Variants of a helical minibinder against a bacterial FHA domain-containing protein

The binder covered a stretch of strands and adjoining loops on its target, a bacterial FHA domain-containing protein. This surface presented isoleucine and leucine side chains among polar and charged ones. The binder had 63 residues and met it with two helices. All structures and binding outcomes described here were computed predictions, and none was measured.

Target sequence: MAKLVQIKDGSAGVVFPIQKAKITLGRDESNDICLNDSLVSKFHAVIEITVNNAKGGVYEYILQDLESTNNTYVNDQMINLHRLSEGDRIRIGTNNFTFDDSEDQRLDETAKLHKSWIPGVYYTGPK

Starting binder sequence: SEEEDLEILDLYGRLIDRREREYAENKENFPSARDERRFLARLRRLQRRYRKLERKIRRARQQ

The predicted pose of the binder on its target:
């Protein structure tokens, strides 16, 4: 399972596992990742897990900026919508994260996709 | 490139579909009318970006 690794003063800080279909980031307390930073919008960004069936049911992690005041940056470039890749550096206000999609994921071996784990994936049928 | 644009178009399309379903399922549960208007404004911007990219791809294919 992928994770966001907070980077503080060049060192790894808090680790946020991405274990829900939708992980919200922002200054408001209702966000999954609450950022106490005046440069961060109340509802700043979201990471969503999607399944790409055209590529054999792989998980993709999509970062969307929610029209934030100070924008969302990946690898120093402002983004609106971005598919996250291993090692991507994310900046929201003064908060820095690395997207880590490395060896801790075992889902690509022989595991079957579990539909209830990713609710809202775009199946027309039930789970 | 066209391949990259098609991938981004697919991402937009899937995200728009998800947001439309979220609206239909949760429209009576917004904390305020302002929050609902913000949600819909974001959805409309996604739709505009999708259409702009779709037109770009179509025009490129027609040379």
């Amino acid at each position: 399972m992928a994770k966001l690794v907070q980077i503080k003063d060049g060192s790894a800080g808090v680790v946020f596992p991405i274990q829900k279909a939708k992980i919200t980031l922002g200054r408001d307390e209702s966000n999954d990742i609450c950022l106490n930073d005046s440069l961060v919008s109340k509802f700043h960004a979201v990471i969503e897990i999607t399944v790409n069936n055209a590529k054999g049911g792989v998980y993709e992690y999509i970062l969307q900026d929610l029209e934030s005041t100070n924008n969302t940056y990946v690898n120093d470039q402002m983004i609106n919508l971005h598919r996250l890749s291993e090692g991507d550096r994310i900046r929201i206000g003064t908060n820095n994260f690395t997207f880590d999609d490395s060896e801790d994921q075992r889902l690509d071996e022989t595991a079957k996709l579990h539909k209830s784990w990713i609710p809202g994936v775009y199946y027309t049928g039930p789970k | 490139s066209e391949e990259e644009d098609l991938e981004i178009l697919d991402l937009y399309g899937r995200l728009i579909d998800r947001r439309e379903r979220e609206y239909a399922e949760n429209k009576e549960n917004f904390p305020s009318a302002r929050d609902e208007r913000r949600f819909l404004a974001r959805l409309r911007r996604l739709q505009r970006r999708y259409r702009k990219l779709e037109r770009k791809i179509r025009r490129a294919r027609q040379q």

1. Binder Arg14 to Val replaced a first-helix residue that hydrogen-bonded to target Thr50 and formed a salt bridge with target Glu60. The mutation was predicted to be harmless but no improvement, and was not kept. Val14 only grazed Thr50, while binder Arg18 gained a hydrogen bond to the backbone of target Ile49, which may have offset the loss.

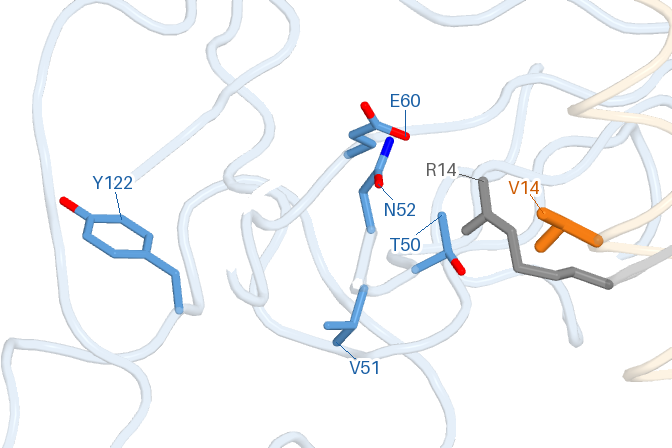
Arg14 to Val near target Thr50 and Glu60, with the old side chain gray, the new one orange and target residues blue. The close-ups each come from a single predicted structure, whose polar contacts are dashed; the text goes by what most predictions agree on, which may be fewer bonds.

2. Binder Leu11 to Glu changed a first-helix residue that rested on target Ile62. This was predicted to be very harmful, and the starting design stayed. The variant could not be placed reliably on the target, plausibly because a charge is costly to bury against a hydrophobic side chain.

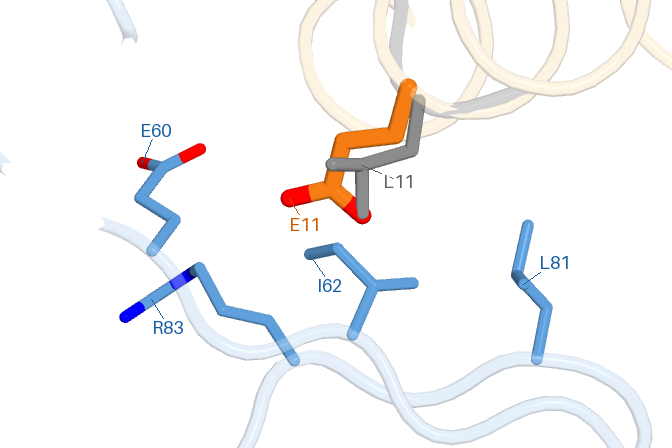
Leu11 to Glu, laid onto the earlier design's pose, with target Glu60, Ile62, Leu81 and Arg83.

3. This variant combined binder Leu11 to Ile, Leu15 to Tyr and Arg49 to Lys. Leu11 had touched target Ile62, and Leu15 target Gln64 and Leu81, while second-helix Arg49 had paired with target Glu67 and hydrogen-bonded to target Asn80. Predicted to be harmful, the set was dropped. Its placement was uncertain, and no single mutation could be blamed.

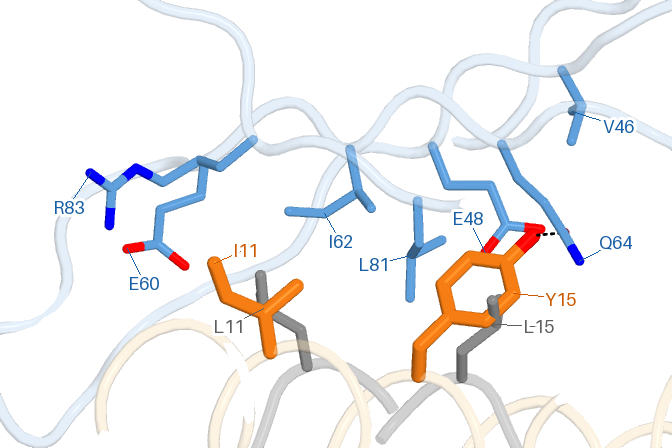
Leu15 to Tyr and Leu11 to Ile, with target Glu48, Ile62, Gln64 and Leu81.

4. Binder Arg18 to Trp replaced a first-helix side chain that lay against target Glu48 and formed a salt bridge with it. The prediction was harmful, so arginine stayed. No dependable binding arrangement emerged. The bulky, neutral ring probably made a poor partner for the glutamate.

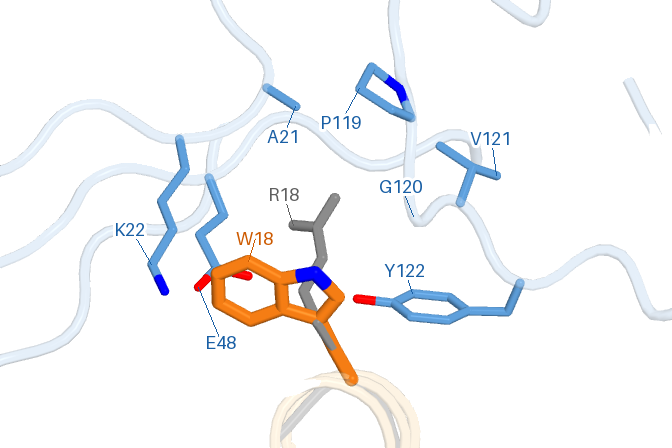
Arg18 to Trp, laid onto the earlier design's pose, with target Ala21, Lys22 and Glu48.

5. Binder Arg14 to Tyr, Leu15 to Ala and Arg45 to Tyr came together. Arg14 had engaged target Thr50 and Glu60, Leu15 target Gln64 and Leu81, and second-helix Arg45 target Glu67. The variant was predicted to be harmful and was set aside. Its contacts were unresolved, though removing salt bridges while shrinking a packing residue could account for the result.

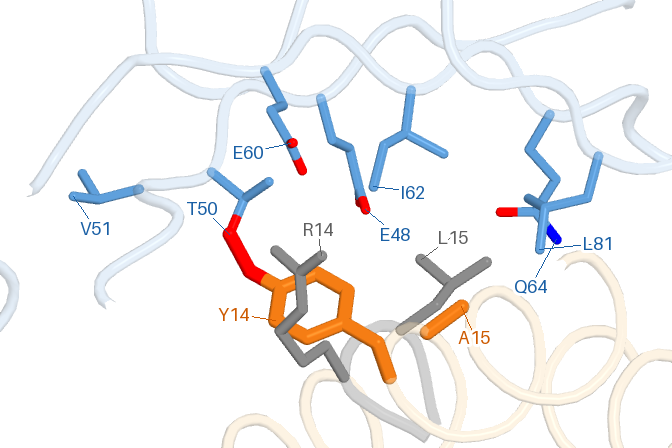
Arg14 to Tyr and Leu15 to Ala, with target Thr50, Glu60, Gln64 and Leu81.

6. Binder Glu7 to Arg was joined by Arg21 to Pro and Arg42 to Lys. Glu7 had paired with target Lys55, Arg21 had no steady partner, and Arg42 had touched target Leu66 and hydrogen-bonded to its backbone. Together they were predicted to be very harmful, and none was kept. The binder's position was left uncertain. Either the charge reversal or a proline within the first helix might have contributed.

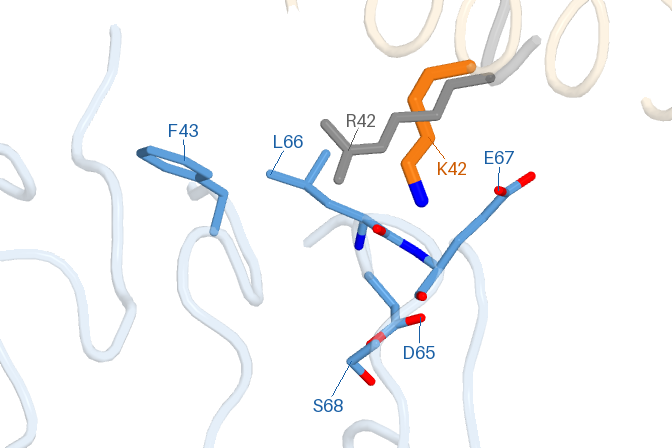
Arg42 to Lys, with target Phe43, Leu66 and Glu67.

7. Binder Leu11 to Arg again altered the residue resting on target Ile62. It was predicted to be very harmful and was discarded. As with glutamate, no reliable complex was modelled, suggesting that this spot tolerated neither charge.

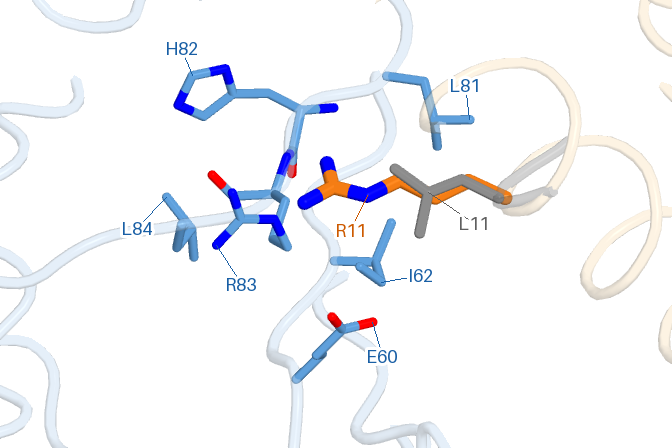
Leu11 to Arg, laid onto the earlier design's pose, with target Ile62, Leu81 and Arg83.

8. Binder Leu11 to Ile, now alone, changed the same contact with target Ile62. Predicted to be very helpful, it gave the new best design so far. Ile11 packed against target Ile62, Leu81 and Arg83, and binder Ile8 also reached Leu81. Binder Leu15 traded Leu81 for target Glu48, while binder Arg19 and Arg42 lost hydrogen bonds. Isoleucine, which branches closer to the backbone, apparently fitted this patch better. The harm in variant 3 therefore probably involved the accompanying mutations.

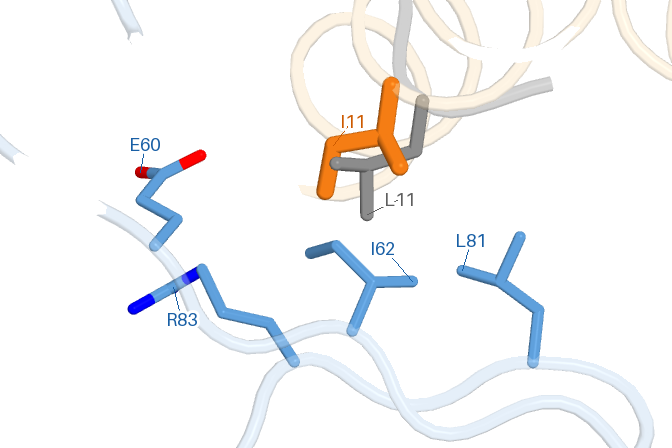
Leu11 to Ile, with target Glu60, Ile62, Leu81 and Arg83.

9. Binder Arg42 to Met, made on the Ile11 design, replaced a second-helix residue lying against Leu66 in a target loop. The mutation was predicted to be harmful and was not retained. Met42 still touched Leu66, but binder Ile8 lost target Leu81 and binder Leu15 lost target Gln64, perhaps because the whole binder shifted.

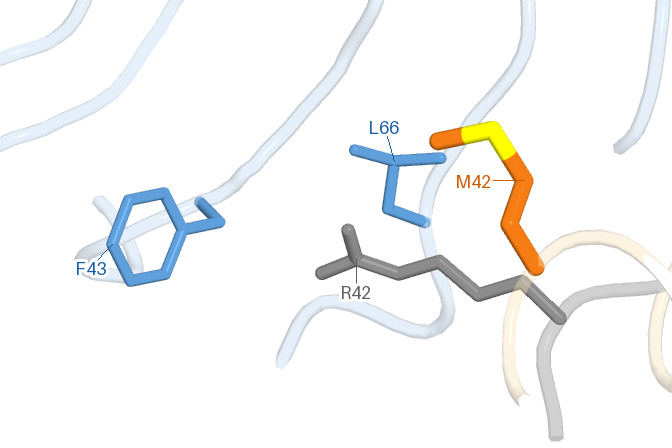
Arg42 to Met, with target Phe43 and Leu66.

10. Binder Arg18 to Gln changed the residue that formed a salt bridge with target Glu48 and a hydrogen bond to the backbone of target Ile49. Its predicted effect was harmful, and Arg18 remained. Gln18 hydrogen-bonded to target Thr50 instead, and binder Arg14 lost its own bond there. Taken with the tryptophan result, this suggested that a long, positive side chain suited the area around Glu48.

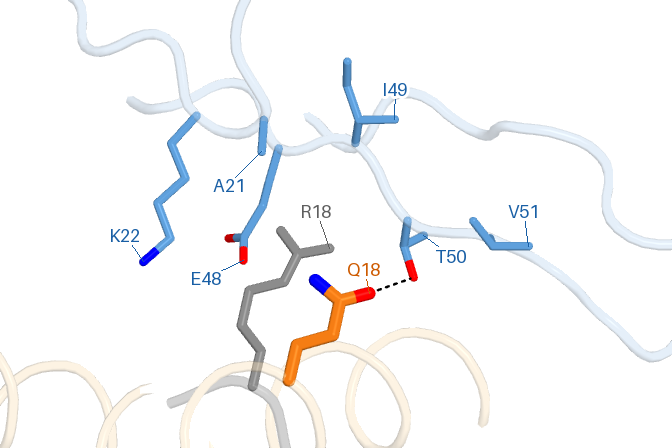
Arg18 to Gln, with target Glu48, Ile49 and Thr50.

11. This variant carried binder Glu7 to Gln, Tyr12 to Ile and Arg42 to Pro. In the best design so far, Glu7 paired with target Arg83, Tyr12 lay on target Leu81 and Arg42 on target Leu66. The combination was predicted to be very harmful and was dropped. Gln7 had no lasting contact, Ile12 only brushed Leu81 and binder Ile11 lost it, although Pro42 still met Leu66. Thinner cover over Leu81, the missing salt bridge and helix strain from proline were all possible causes.

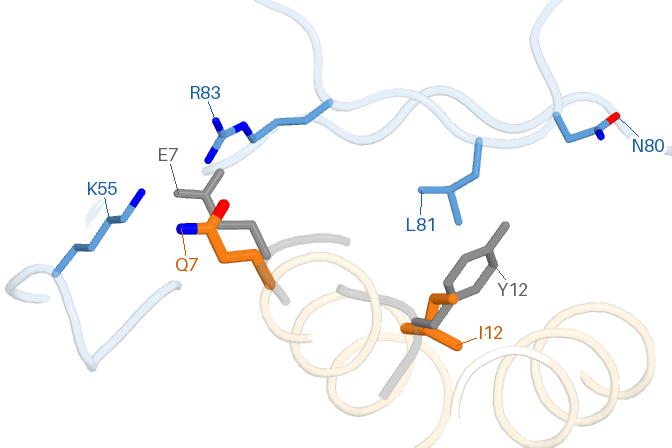
Tyr12 to Ile and Glu7 to Gln, with target Lys55, Leu81 and Arg83.

12. Binder Arg14 to Asn, Leu15 to Arg and Arg19 to Ile all lay in the first helix. Arg14 had contacted target Thr50, Val51, Asn52 and Glu60, Leu15 had touched target Glu48 and Gln64, and Arg19 had paired with Glu48 near target Lys22. The prediction was very harmful, and the Ile11 design stood. Without a trustworthy placement, contacts could not explain the result.

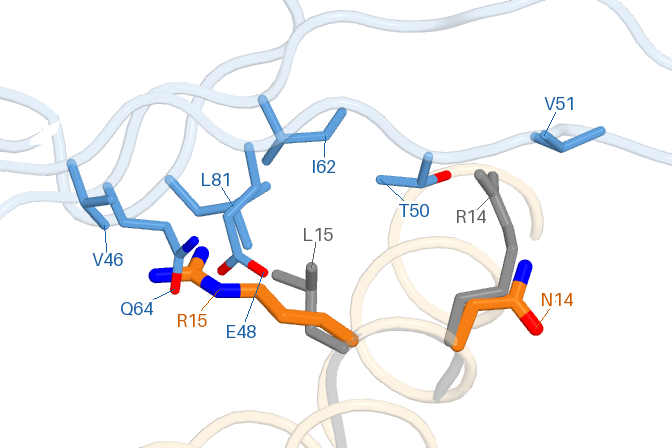
Leu15 to Arg and Arg14 to Asn, laid onto the earlier design's pose, with target Glu48, Thr50 and Gln64.

13. Binder Ala24 to Pro changed a residue late in the first helix with no steady target contact. It was predicted to be helpful and was carried forward with Ile11. Pro24 also made no steady contact and the interface was unchanged, so contacts did not explain the gain.

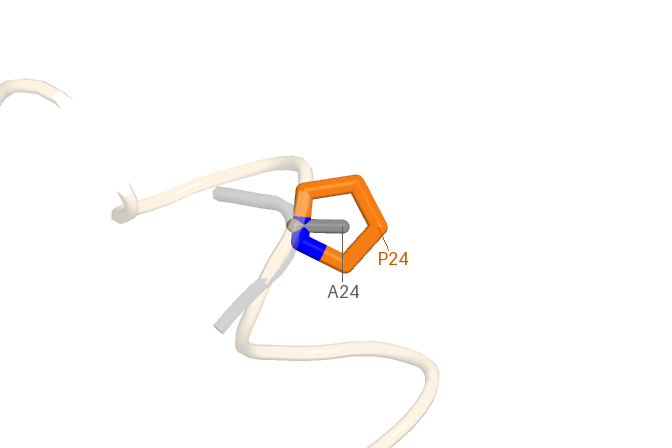
Ala24 to Pro, with no target residue close enough to be drawn.

14. Binder Arg34 to Gly altered a second-helix residue without a regular partner on the target. The change was predicted to be harmless, offering no advantage, and was not adopted. Gly34 likewise lacked a partner, which probably explained the indifference.

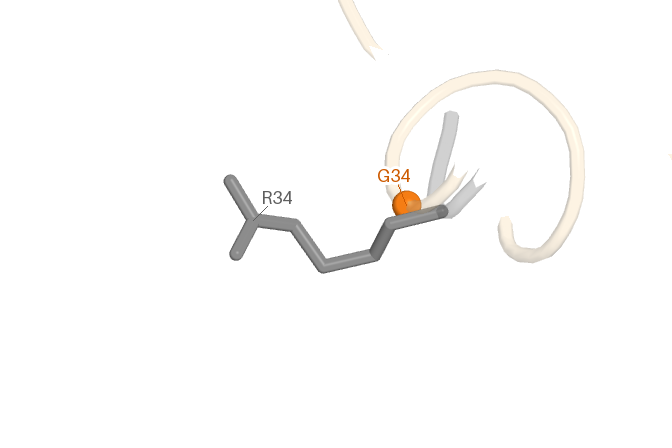
Arg34 to Gly, with no target residue near enough to show.

15. Binder Ile8 to Met replaced a first-helix residue packed against target Leu81. With a neutral predicted effect, it left the best design so far in place. Met8 kept the contact, and binder Arg14 added packing against target Val51. Either hydrophobic side chain seemed adequate here.

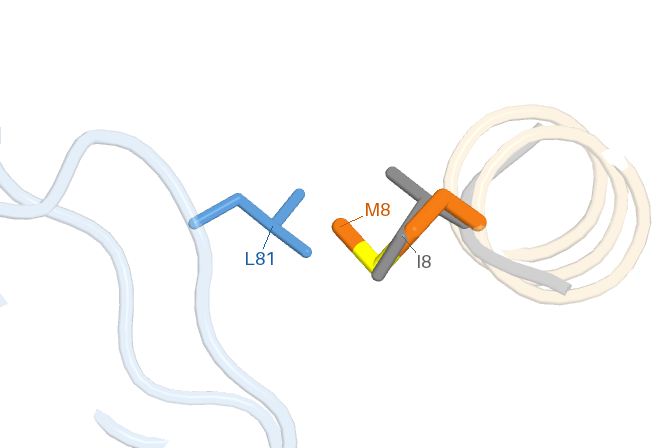
Ile8 to Met, with target Leu81.

16. Binder Asn26 to Leu, Arg34 to Gly and Arg45 to Ile came together. Only Arg45 had steadily touched the target, through packing and a salt bridge with Glu67. The variant was predicted to be helpful, and all three mutations were kept. Ile45 lay against target Leu66 and Glu67, binder Arg48 took over the salt bridge, and binder Arg49 gained a salt bridge and backbone hydrogen bond with target Asp65. This fuller engagement of the loop region may have produced the gain, but neither Ile45 nor Leu26 was tested alone.

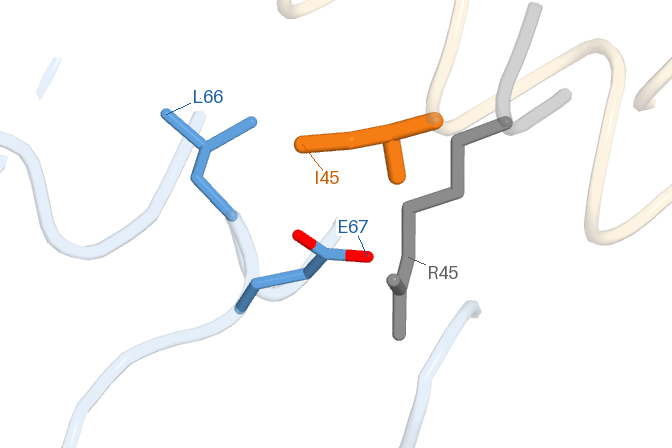
Arg45 to Ile, with target Leu66 and Glu67.

Variant 16 was the best overall, carrying binder Ile11, Pro24, Leu26, Gly34 and Ile45. It was predicted to be far better than the start, and its interface was modelled with confidence.

Final binder sequence: SEEEDLEILDIYGRLIDRREREYPELKENFPSAGDERRFLARLRILQRRYRKLERKIRRARQQ

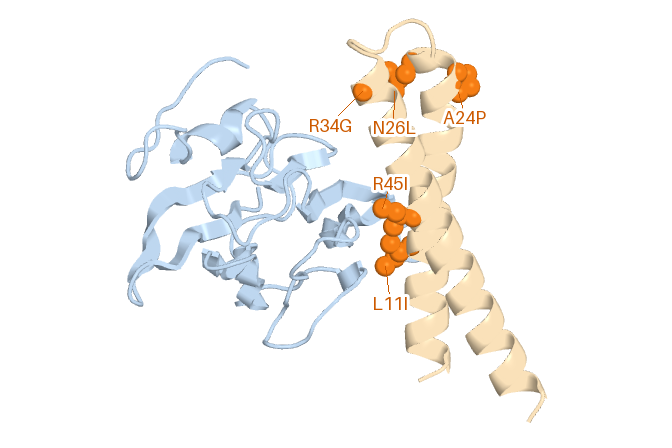
The final complex, with the target pale blue, the binder pale orange and side chains that differ from the start as orange spheres.

The predictions favored hydrophobic cover over target Ile62 and Leu81. Binder position 11 gave the clearest preference, with isoleucine well ahead of leucine. Beside it, Tyr12 and either isoleucine or methionine at position 8 covered Leu81, while binder Leu15 lay on target Glu48 and Gln64.

Around that patch, the favored design matched the target's charges. Binder Arg18 and Arg19 paired with target Glu48, binder Glu22 with target Lys22, and binder Glu7 with target Lys55 and Arg83, though only Arg18 among these was tested alone. Binder Arg14 reached target Glu60 but had been replaceable by valine in the starting design. On the second helix, Arg42 and Ile45 rested on target Leu66, and Arg48 and Arg49 met target Glu67 and Asp65.

The predictions argued against a charge at binder position 11, tryptophan or glutamine at 18, and methionine at 42. Proline depended on context: it helped at 24, but at 21 and 42 it appeared only in combinations predicted to be very harmful.